# Designing a minibinder for Mpal_1084

The target is the UPF0212 protein Mpal_1084 from Methanosphaerula palustris.

Target sequence: MPDYMVTLESAWIIKDVKTMDDAISIAIGEAGKRLNPAAKYVEIETGMMVCPLCNKALNCAVVVANTALVGLTLQMKVFRAESEEHAVRIAKSVIGKALRDVPLNVQDVQEL

Starting binder: GYETIIFQVTYTLPAEATKIQYMALGFYLAELKVEEEGYEAVTLLKLEHEYVENDKGEDVIKAVMTFEALARKKDHN

The predicted pose of the binder on its target:
Amino acid sequence: MPDYMVTLESAWIIKDVKTMDDAISIAIGEAGKRLNPAAKYVEIETGMMVCPLCNKALNCAVVVANTALVGLTLQMKVFRAESEEHAVRIAKSVIGKALRDVPLNVQDVQEL
Amino acid sequence: GYETIIFQVTYTLPAEATKIQYMALGFYLAELKVEEEGYEAVTLLKLEHEYVENDKGEDVIKAVMTFEALARKKDHN
Repeated sequence: MPDYMVTLESAWIIKDVKTMDDAISIAIGEAGKRLNPAAKYVEIETGMMVCPLCNKALNCAVVVANTALVGLTLQMKVFRAESEEHAVRIAKSVIGKALRDVPLNVQDVQEL
Repeated sequence: GYETIIFQVTYTLPAEATKIQYMALGFYLAELKVEEEGYEAVTLLKLEHEYVENDKGEDVIKAVMTFEALARKKDHN
């Protein structure tokens, strides 16, 4: 049974920030804090947001005055899964339980 | 002084768009509005969506994002 690397896209609303750098730092810190007790094998990176109308890669954050939306990529290695679909279900379950109320989408699944 | 105002951004996307995608578009549209109006603080109050059929019979997402903002009052003579 192969191992899989599952990559999830996530979106984070960060309040009371004025700059993209501060919003990104806060989002990464919050994600790391919430994931650490439940998902030990999750890597956190900034993610590029993609414009749904033109498919261009956008910045990983949008700051609207003092509120930001930050995109983070979460990578999880899933050991000995029965299939790609099974690996995705495991990753969404583990990460979704840790990140309640954070939108998640599957970005990529790679057999290792 | 400042006054509190409410504004909305309303848009449609293909039905296969993800929640992250329509949140992202809503924030980009809100940024344009805030830049145009010069608002200084923004809070997302509500995110609503529904799946609807457009005039061509295609399923689309109709999204409405509602924001509260602080607007600078103009000086009066």

All structures and outcomes here are computed predictions, not laboratory measurements.

Mutant 1. Problem: How do aspartate in place of the binder's Gln21 and alanine in place of Val42 affect affinity? Solution: Predicted affinity falls sharply. Gln21 rests on target Pro52, while Val42 contacts target Val64 and Ala65 and makes backbone hydrogen bonds to target Asn66 and Thr67. The mutant cannot be placed reliably, so its contacts offer no explanation. The starting binder remains the incumbent, the best design so far.

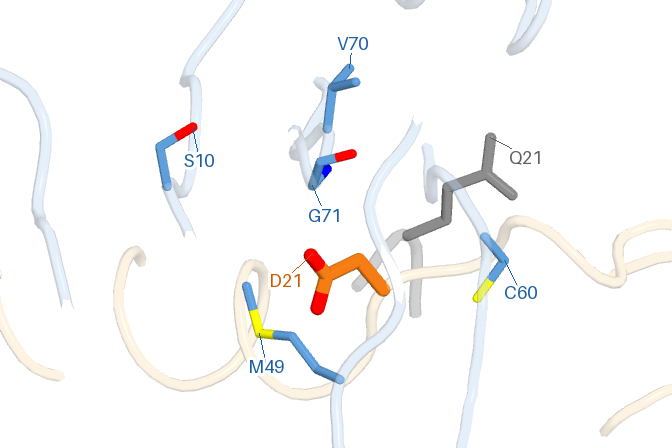
Aspartate (orange) in place of Gln21 (gray), with the old binder laid onto the new pose and target residues including Ser10, Met49 and Cys60 in blue. Throughout, dashed lines are the polar contacts of just the one model drawn; the text follows the consensus of the predictions, so the two can differ.

Mutant 2. Problem: True or false: aspartate in place of Gln21, with isoleucine in place of Ala24, would boost affinity. Solution: True, predicted affinity goes up. Both positions, in the binder's first helix, keep their target partners: Pro52 for position 21 and Met49 for position 24. The larger isoleucine may fit more snugly against the nonpolar methionine, though neither change is tested alone. This mutant becomes the incumbent.

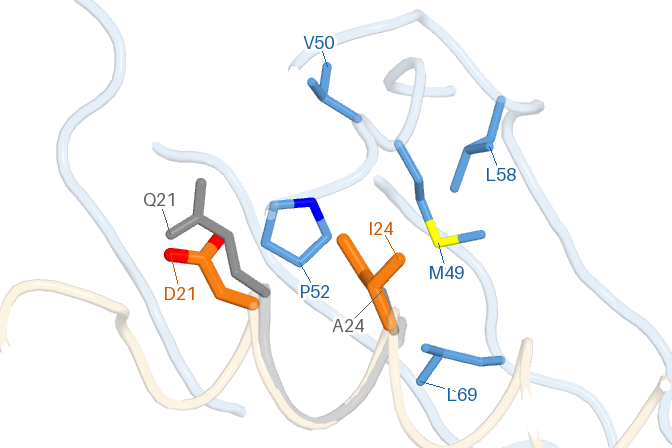
Isoleucine in place of Ala24 and aspartate in place of Gln21, with target Met49 and Pro52.

Mutant 3. Problem: Suppose the binder has valine in place of Ile24 and lysine in place of Glu53. What happens to binding? Solution: It is predicted to weaken greatly. Ile24 leans on target Met49, whereas Glu53, in the binder's second strand, has no lasting target contact. Shortening the helix side chain could loosen packing, but without a trustworthy model of this complex the cause stays open. The incumbent stands.

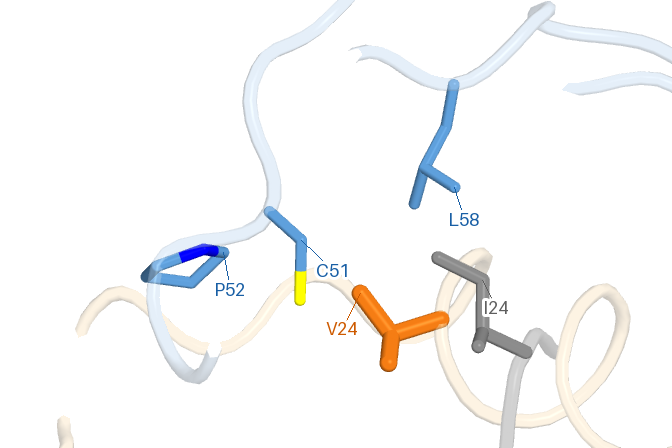
Valine in place of Ile24, with the old binder overlaid on the new pose and target Cys51, Pro52 and Leu58.

Mutant 4. Problem: With arginine in place of Ile20 and leucine in place of Ala30, is binding stronger or weaker? Solution: Weaker, in the model. Ile20 nestles among target residues Glu9 to Ala11 and Pro103 to Asn105. Arginine gains a salt bridge to target Glu9 and a hydrogen bond to the target's Ser10 backbone, but lets go of target Leu104 and Asn105. Further along the helix, Leu30 sits more firmly on target Val64, while binder Phe27 and Glu31 lose target Val62. The new polar bonds may not repay the lost packing, and neither change is kept.

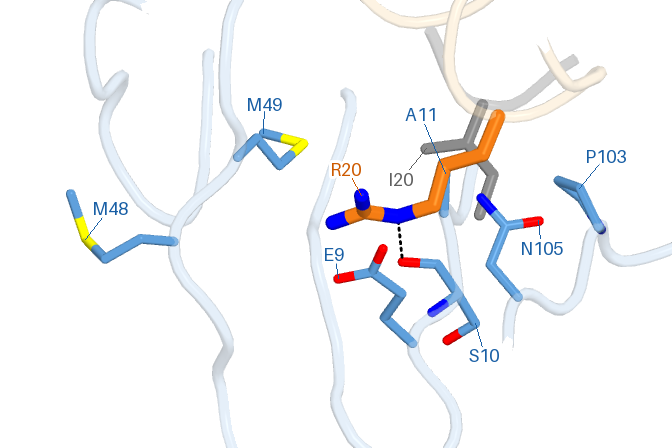
Arginine in place of Ile20, with target Glu9, Ser10, Ala11, Pro103 and Asn105.

Mutant 5. Problem: Is binding preserved with leucine in place of Ile20 and tyrosine in place of Leu25? Solution: No, predicted binding is slightly reduced. Leucine branches differently from isoleucine and misses target Leu104. Tyr25 keeps target Pro52 and Leu53 and adds Cys51, but elsewhere on the helix Phe27 trades target Val62 and Ala68 for Val64, and Asp21 sits near the like-charged target Glu9. These small shifts may add up. The incumbent stays.

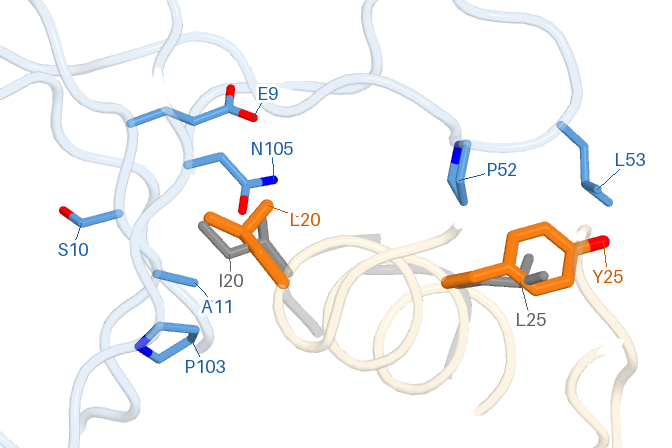
Leucine in place of Ile20 and tyrosine in place of Leu25, with target Glu9, Ala11, Pro52, Leu53 and Pro103.

Mutant 6. Problem: True or false: alanine in place of Val42, with glutamate in place of Thr43, would cost some binding. Solution: False; predicted binding gains slightly. In the second strand, Ala42 gives up target Ala65 but keeps Val64 and the backbone hydrogen bonds to target Asn66 and Thr67. Thr43 has no consistent partner, whereas Glu43 forms a salt bridge with target Lys15, a plausible source of the gain. Both changes enter the incumbent.

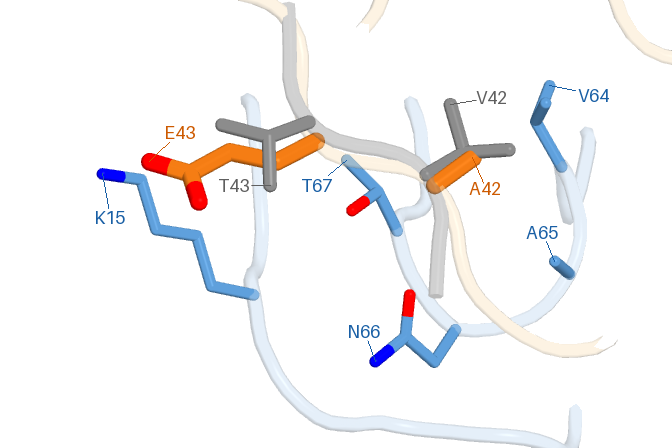
Alanine in place of Val42 and glutamate in place of Thr43, with target Lys15 and Val64 to Thr67.

Mutant 7. Problem: What do valine in place of Glu31 and arginine in place of Ala42 do to affinity? Solution: Computed affinity decreases. Glu31 lies against target Val62, which the shorter valine only grazes. Arg42 keeps the backbone bond to target Asn66 but loses the one to Thr67, along with packing on target Val64. Binder Val34 also leaves target Val64 and Ala65. A long, charged side chain may sit poorly beside this nonpolar patch. Both changes are dropped.

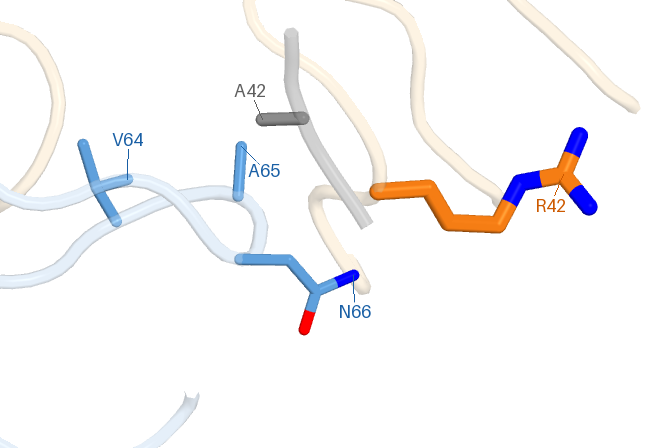
Arginine in place of Ala42, with target Val64, Ala65 and Asn66.

Mutant 8. Problem: True or false: alanine in place of Glu31, with serine in place of Lys46, would raise affinity. Solution: False; predicted affinity stays about level. Ala31 merely brushes target Val62 to Val64, and position 46, in the binder's second strand, has no steady partner either way. Glu31's packing on target Val62 thus seems dispensable, which casts suspicion on the previous mutant's arginine. The incumbent is unchanged.

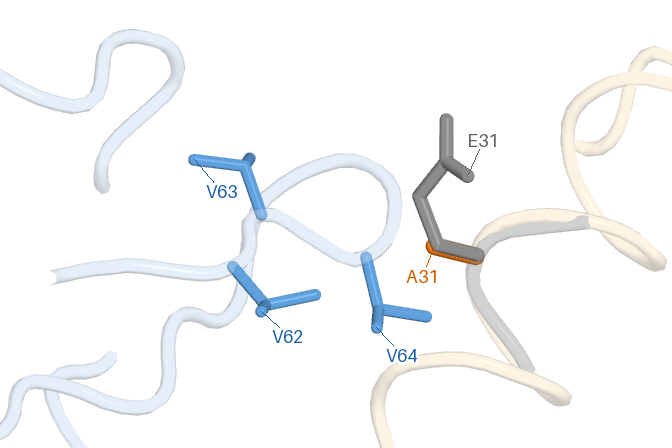
Alanine in place of Glu31, with target Val62, Val63 and Val64.

Mutant 9. Problem: Suppose leucine goes in place of Tyr28 and proline in place of Ala42. What happens to binding? Solution: It is expected to weaken drastically, and no dependable bound arrangement emerges. Tyr28, on the helix, only skims target Val62, but Ala42's backbone bonds to target Asn66 and Thr67. Proline lacks an amide hydrogen and could disrupt that pairing, although the leucine may contribute too. The incumbent holds.

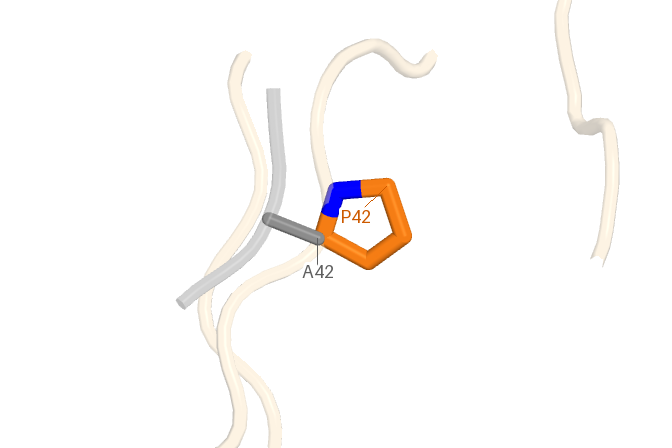
Proline in place of Ala42, with the old binder overlaid on the new pose and no target residue close enough to draw.

Mutant 10. Problem: Stronger or weaker: which describes binding with asparagine in place of Leu13 and isoleucine in place of Val34? Solution: Weaker, by prediction. Leu13, in the first strand, covers target Pro52 and Leu53, while asparagine scarcely reaches the proline. Ile34 keeps valine's target partners, Val64 and Ala65, so lost hydrophobic contact at position 13 is the likelier cause. Neither change carries forward.

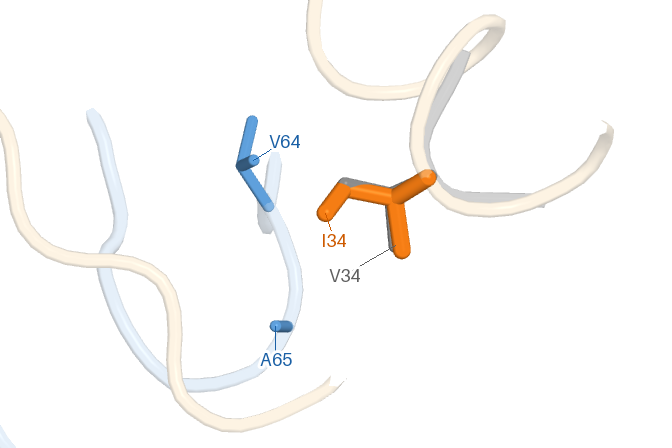
Isoleucine in place of Val34, with target Val64 and Ala65.

Mutant 11. Problem: Is binding preserved with tyrosine in place of Lys19 and leucine in place of Ala41? Solution: Yes, modelled binding is essentially preserved. Tyrosine rests on target Pro103, as lysine does. Leu41 firms up a faint contact with target Asn66, while binder Met23 loses target Pro103 and binder Val34 loses target Ala65. Gains and losses may cancel, and the incumbent remains.

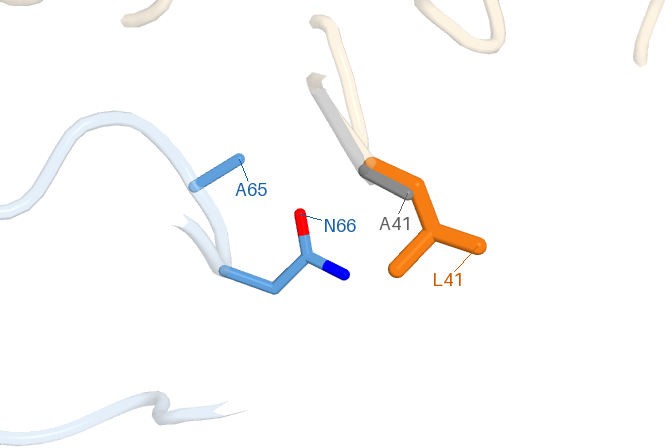
Leucine in place of Ala41, with target Ala65 and Asn66.

Mutant 12. Problem: True or false: glutamate in place of Thr12, alanine in place of Glu31 and phenylalanine in place of Leu44 would cost some binding. Solution: False; predicted binding is retained. Position 12 hardly meets target Leu53 in either form, and Ala31 again eases off target Val62. Phe44 settles against target Ile13, which leucine only grazes. With no net benefit, the incumbent stays.

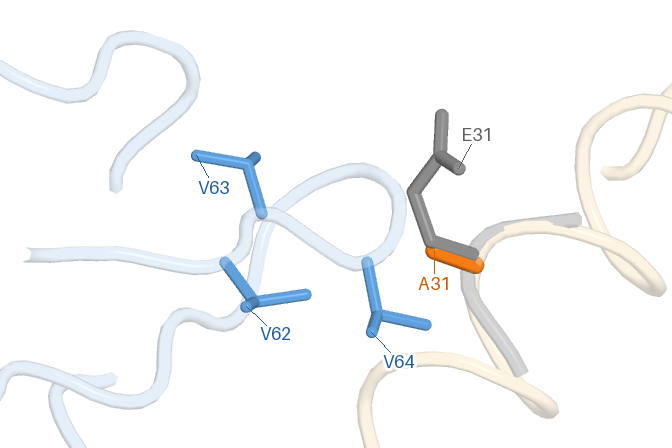
Alanine in place of Glu31, beside target Val62 to Val64.

Mutant 13. Problem: How does affinity respond to valine in place of Ile20 and arginine in place of Glu31? Solution: No discernible effect is predicted. Valine retains target Glu9, Ala11, Pro103 and Leu104 but loses Ser10 and Asn105, and binder Thr18 loses its hydrogen bond to that asparagine. Arg31 still lies on target Val62 despite the reversed charge. Valine branches near the backbone like isoleucine, which may explain why it is tolerated. Neither change is adopted.

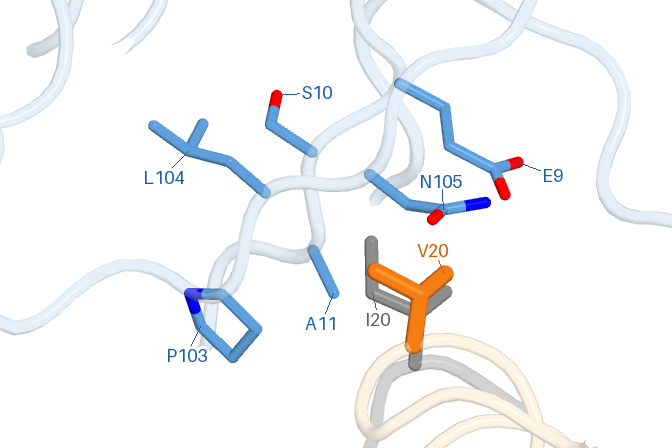
Valine in place of Ile20, with target Glu9 to Ala11 and Pro103 to Asn105.

Mutant 14. Problem: True or false: glutamate in place of Thr12, proline in place of Ala15 and methionine in place of Tyr22 would boost affinity. Solution: True, computed affinity rises slightly. Position 12 still only brushes target Leu53, and positions 15 and 22 have no steady target partners before or after, so the contacts do not explain the gain. Proline might stiffen its loop, but that is conjecture. All three changes join the incumbent.

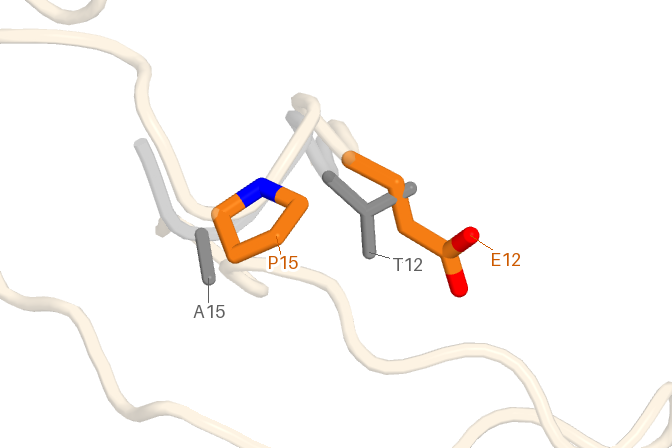
Glutamate in place of Thr12 and proline in place of Ala15, with no target residue near enough to show.

Mutant 15. Problem: Suppose the binder takes leucine in place of Glu40 and phenylalanine in place of Leu44. What happens to binding? Solution: Little difference is predicted. Position 40 remains at the fringe of target Ala65. Phe44 again engages target Ile13, and binder Tyr28 picks up target Leu58, but binder Glu43 loses its salt bridge to target Lys15, perhaps offsetting the added packing. The incumbent stands.

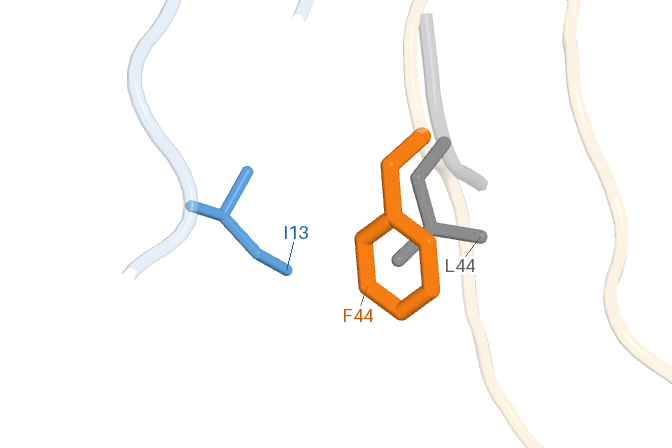
Phenylalanine in place of Leu44, with target Ile13.

Mutant 16. Problem: Is binding stronger or weaker with leucine in place of Thr18 and methionine in place of Tyr28? Solution: Neither; it is predicted to be about equal. In the loop before the helix, Leu18 still touches target Asn105 but lacks threonine's hydrogen bond. Flexible Met28 swaps a glancing contact with target Val62 for packing against target Cys51 and Leu58, possibly an even trade. The incumbent is kept.

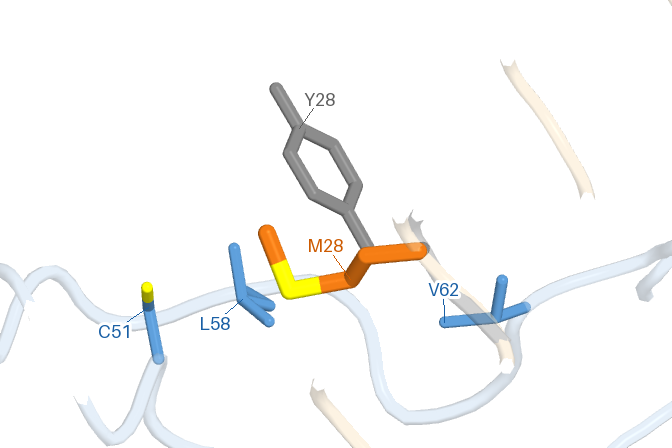
Methionine in place of Tyr28, with target Cys51, Leu58 and Val62.

The best design overall is mutant 14, which differs from the start by Glu12, Pro15, Asp21, Met22, Ile24, Ala42 and Glu43. It is predicted to bind far better than the starting binder, with a confidently modelled interface.

Final binder: GYETIIFQVTYELPPEATKIDMMILGFYLAELKVEEEGYEAAELLKLEHEYVENDKGEDVIKAVMTFEALARKKDHN

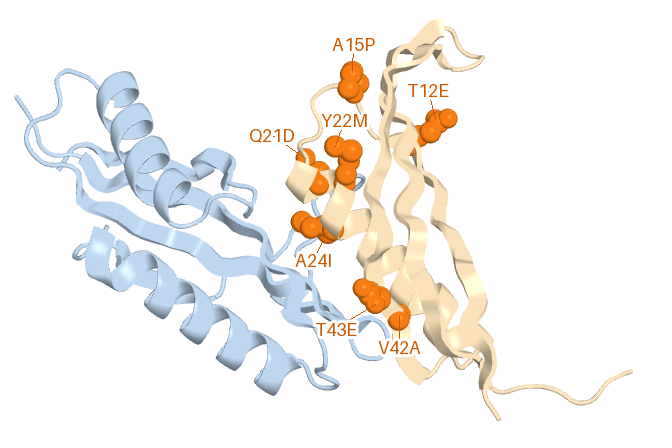
The whole final complex, with the target pale blue, the binder pale orange and side chains that differ from the start as orange spheres.

Against this target, the predictions favor a largely nonpolar helix face beside a hydrogen-bonded strand. On the binder's helix, position 20 suits isoleucine or valine, both of which reach target Leu104. Ile24 meets target Met49, Met23 and Phe27 cover target Ile13 and Leu69, and Ala30 and Val34 rest on target Val64. Binder Leu13 and Leu25 supply hydrophobic cover for target Pro52 and Leu53. Position 31 is more forgiving, accepting glutamate, alanine or arginine.

On the second strand, the predictions favor a small residue at 42 whose backbone can bond to target Asn66 and Thr67, and a glutamate at 43 facing target Lys15. They argue against proline or arginine at 42, arginine at 20, asparagine at 13 and valine at 24, though each of these warnings is inferred from a mutant that also carries another change.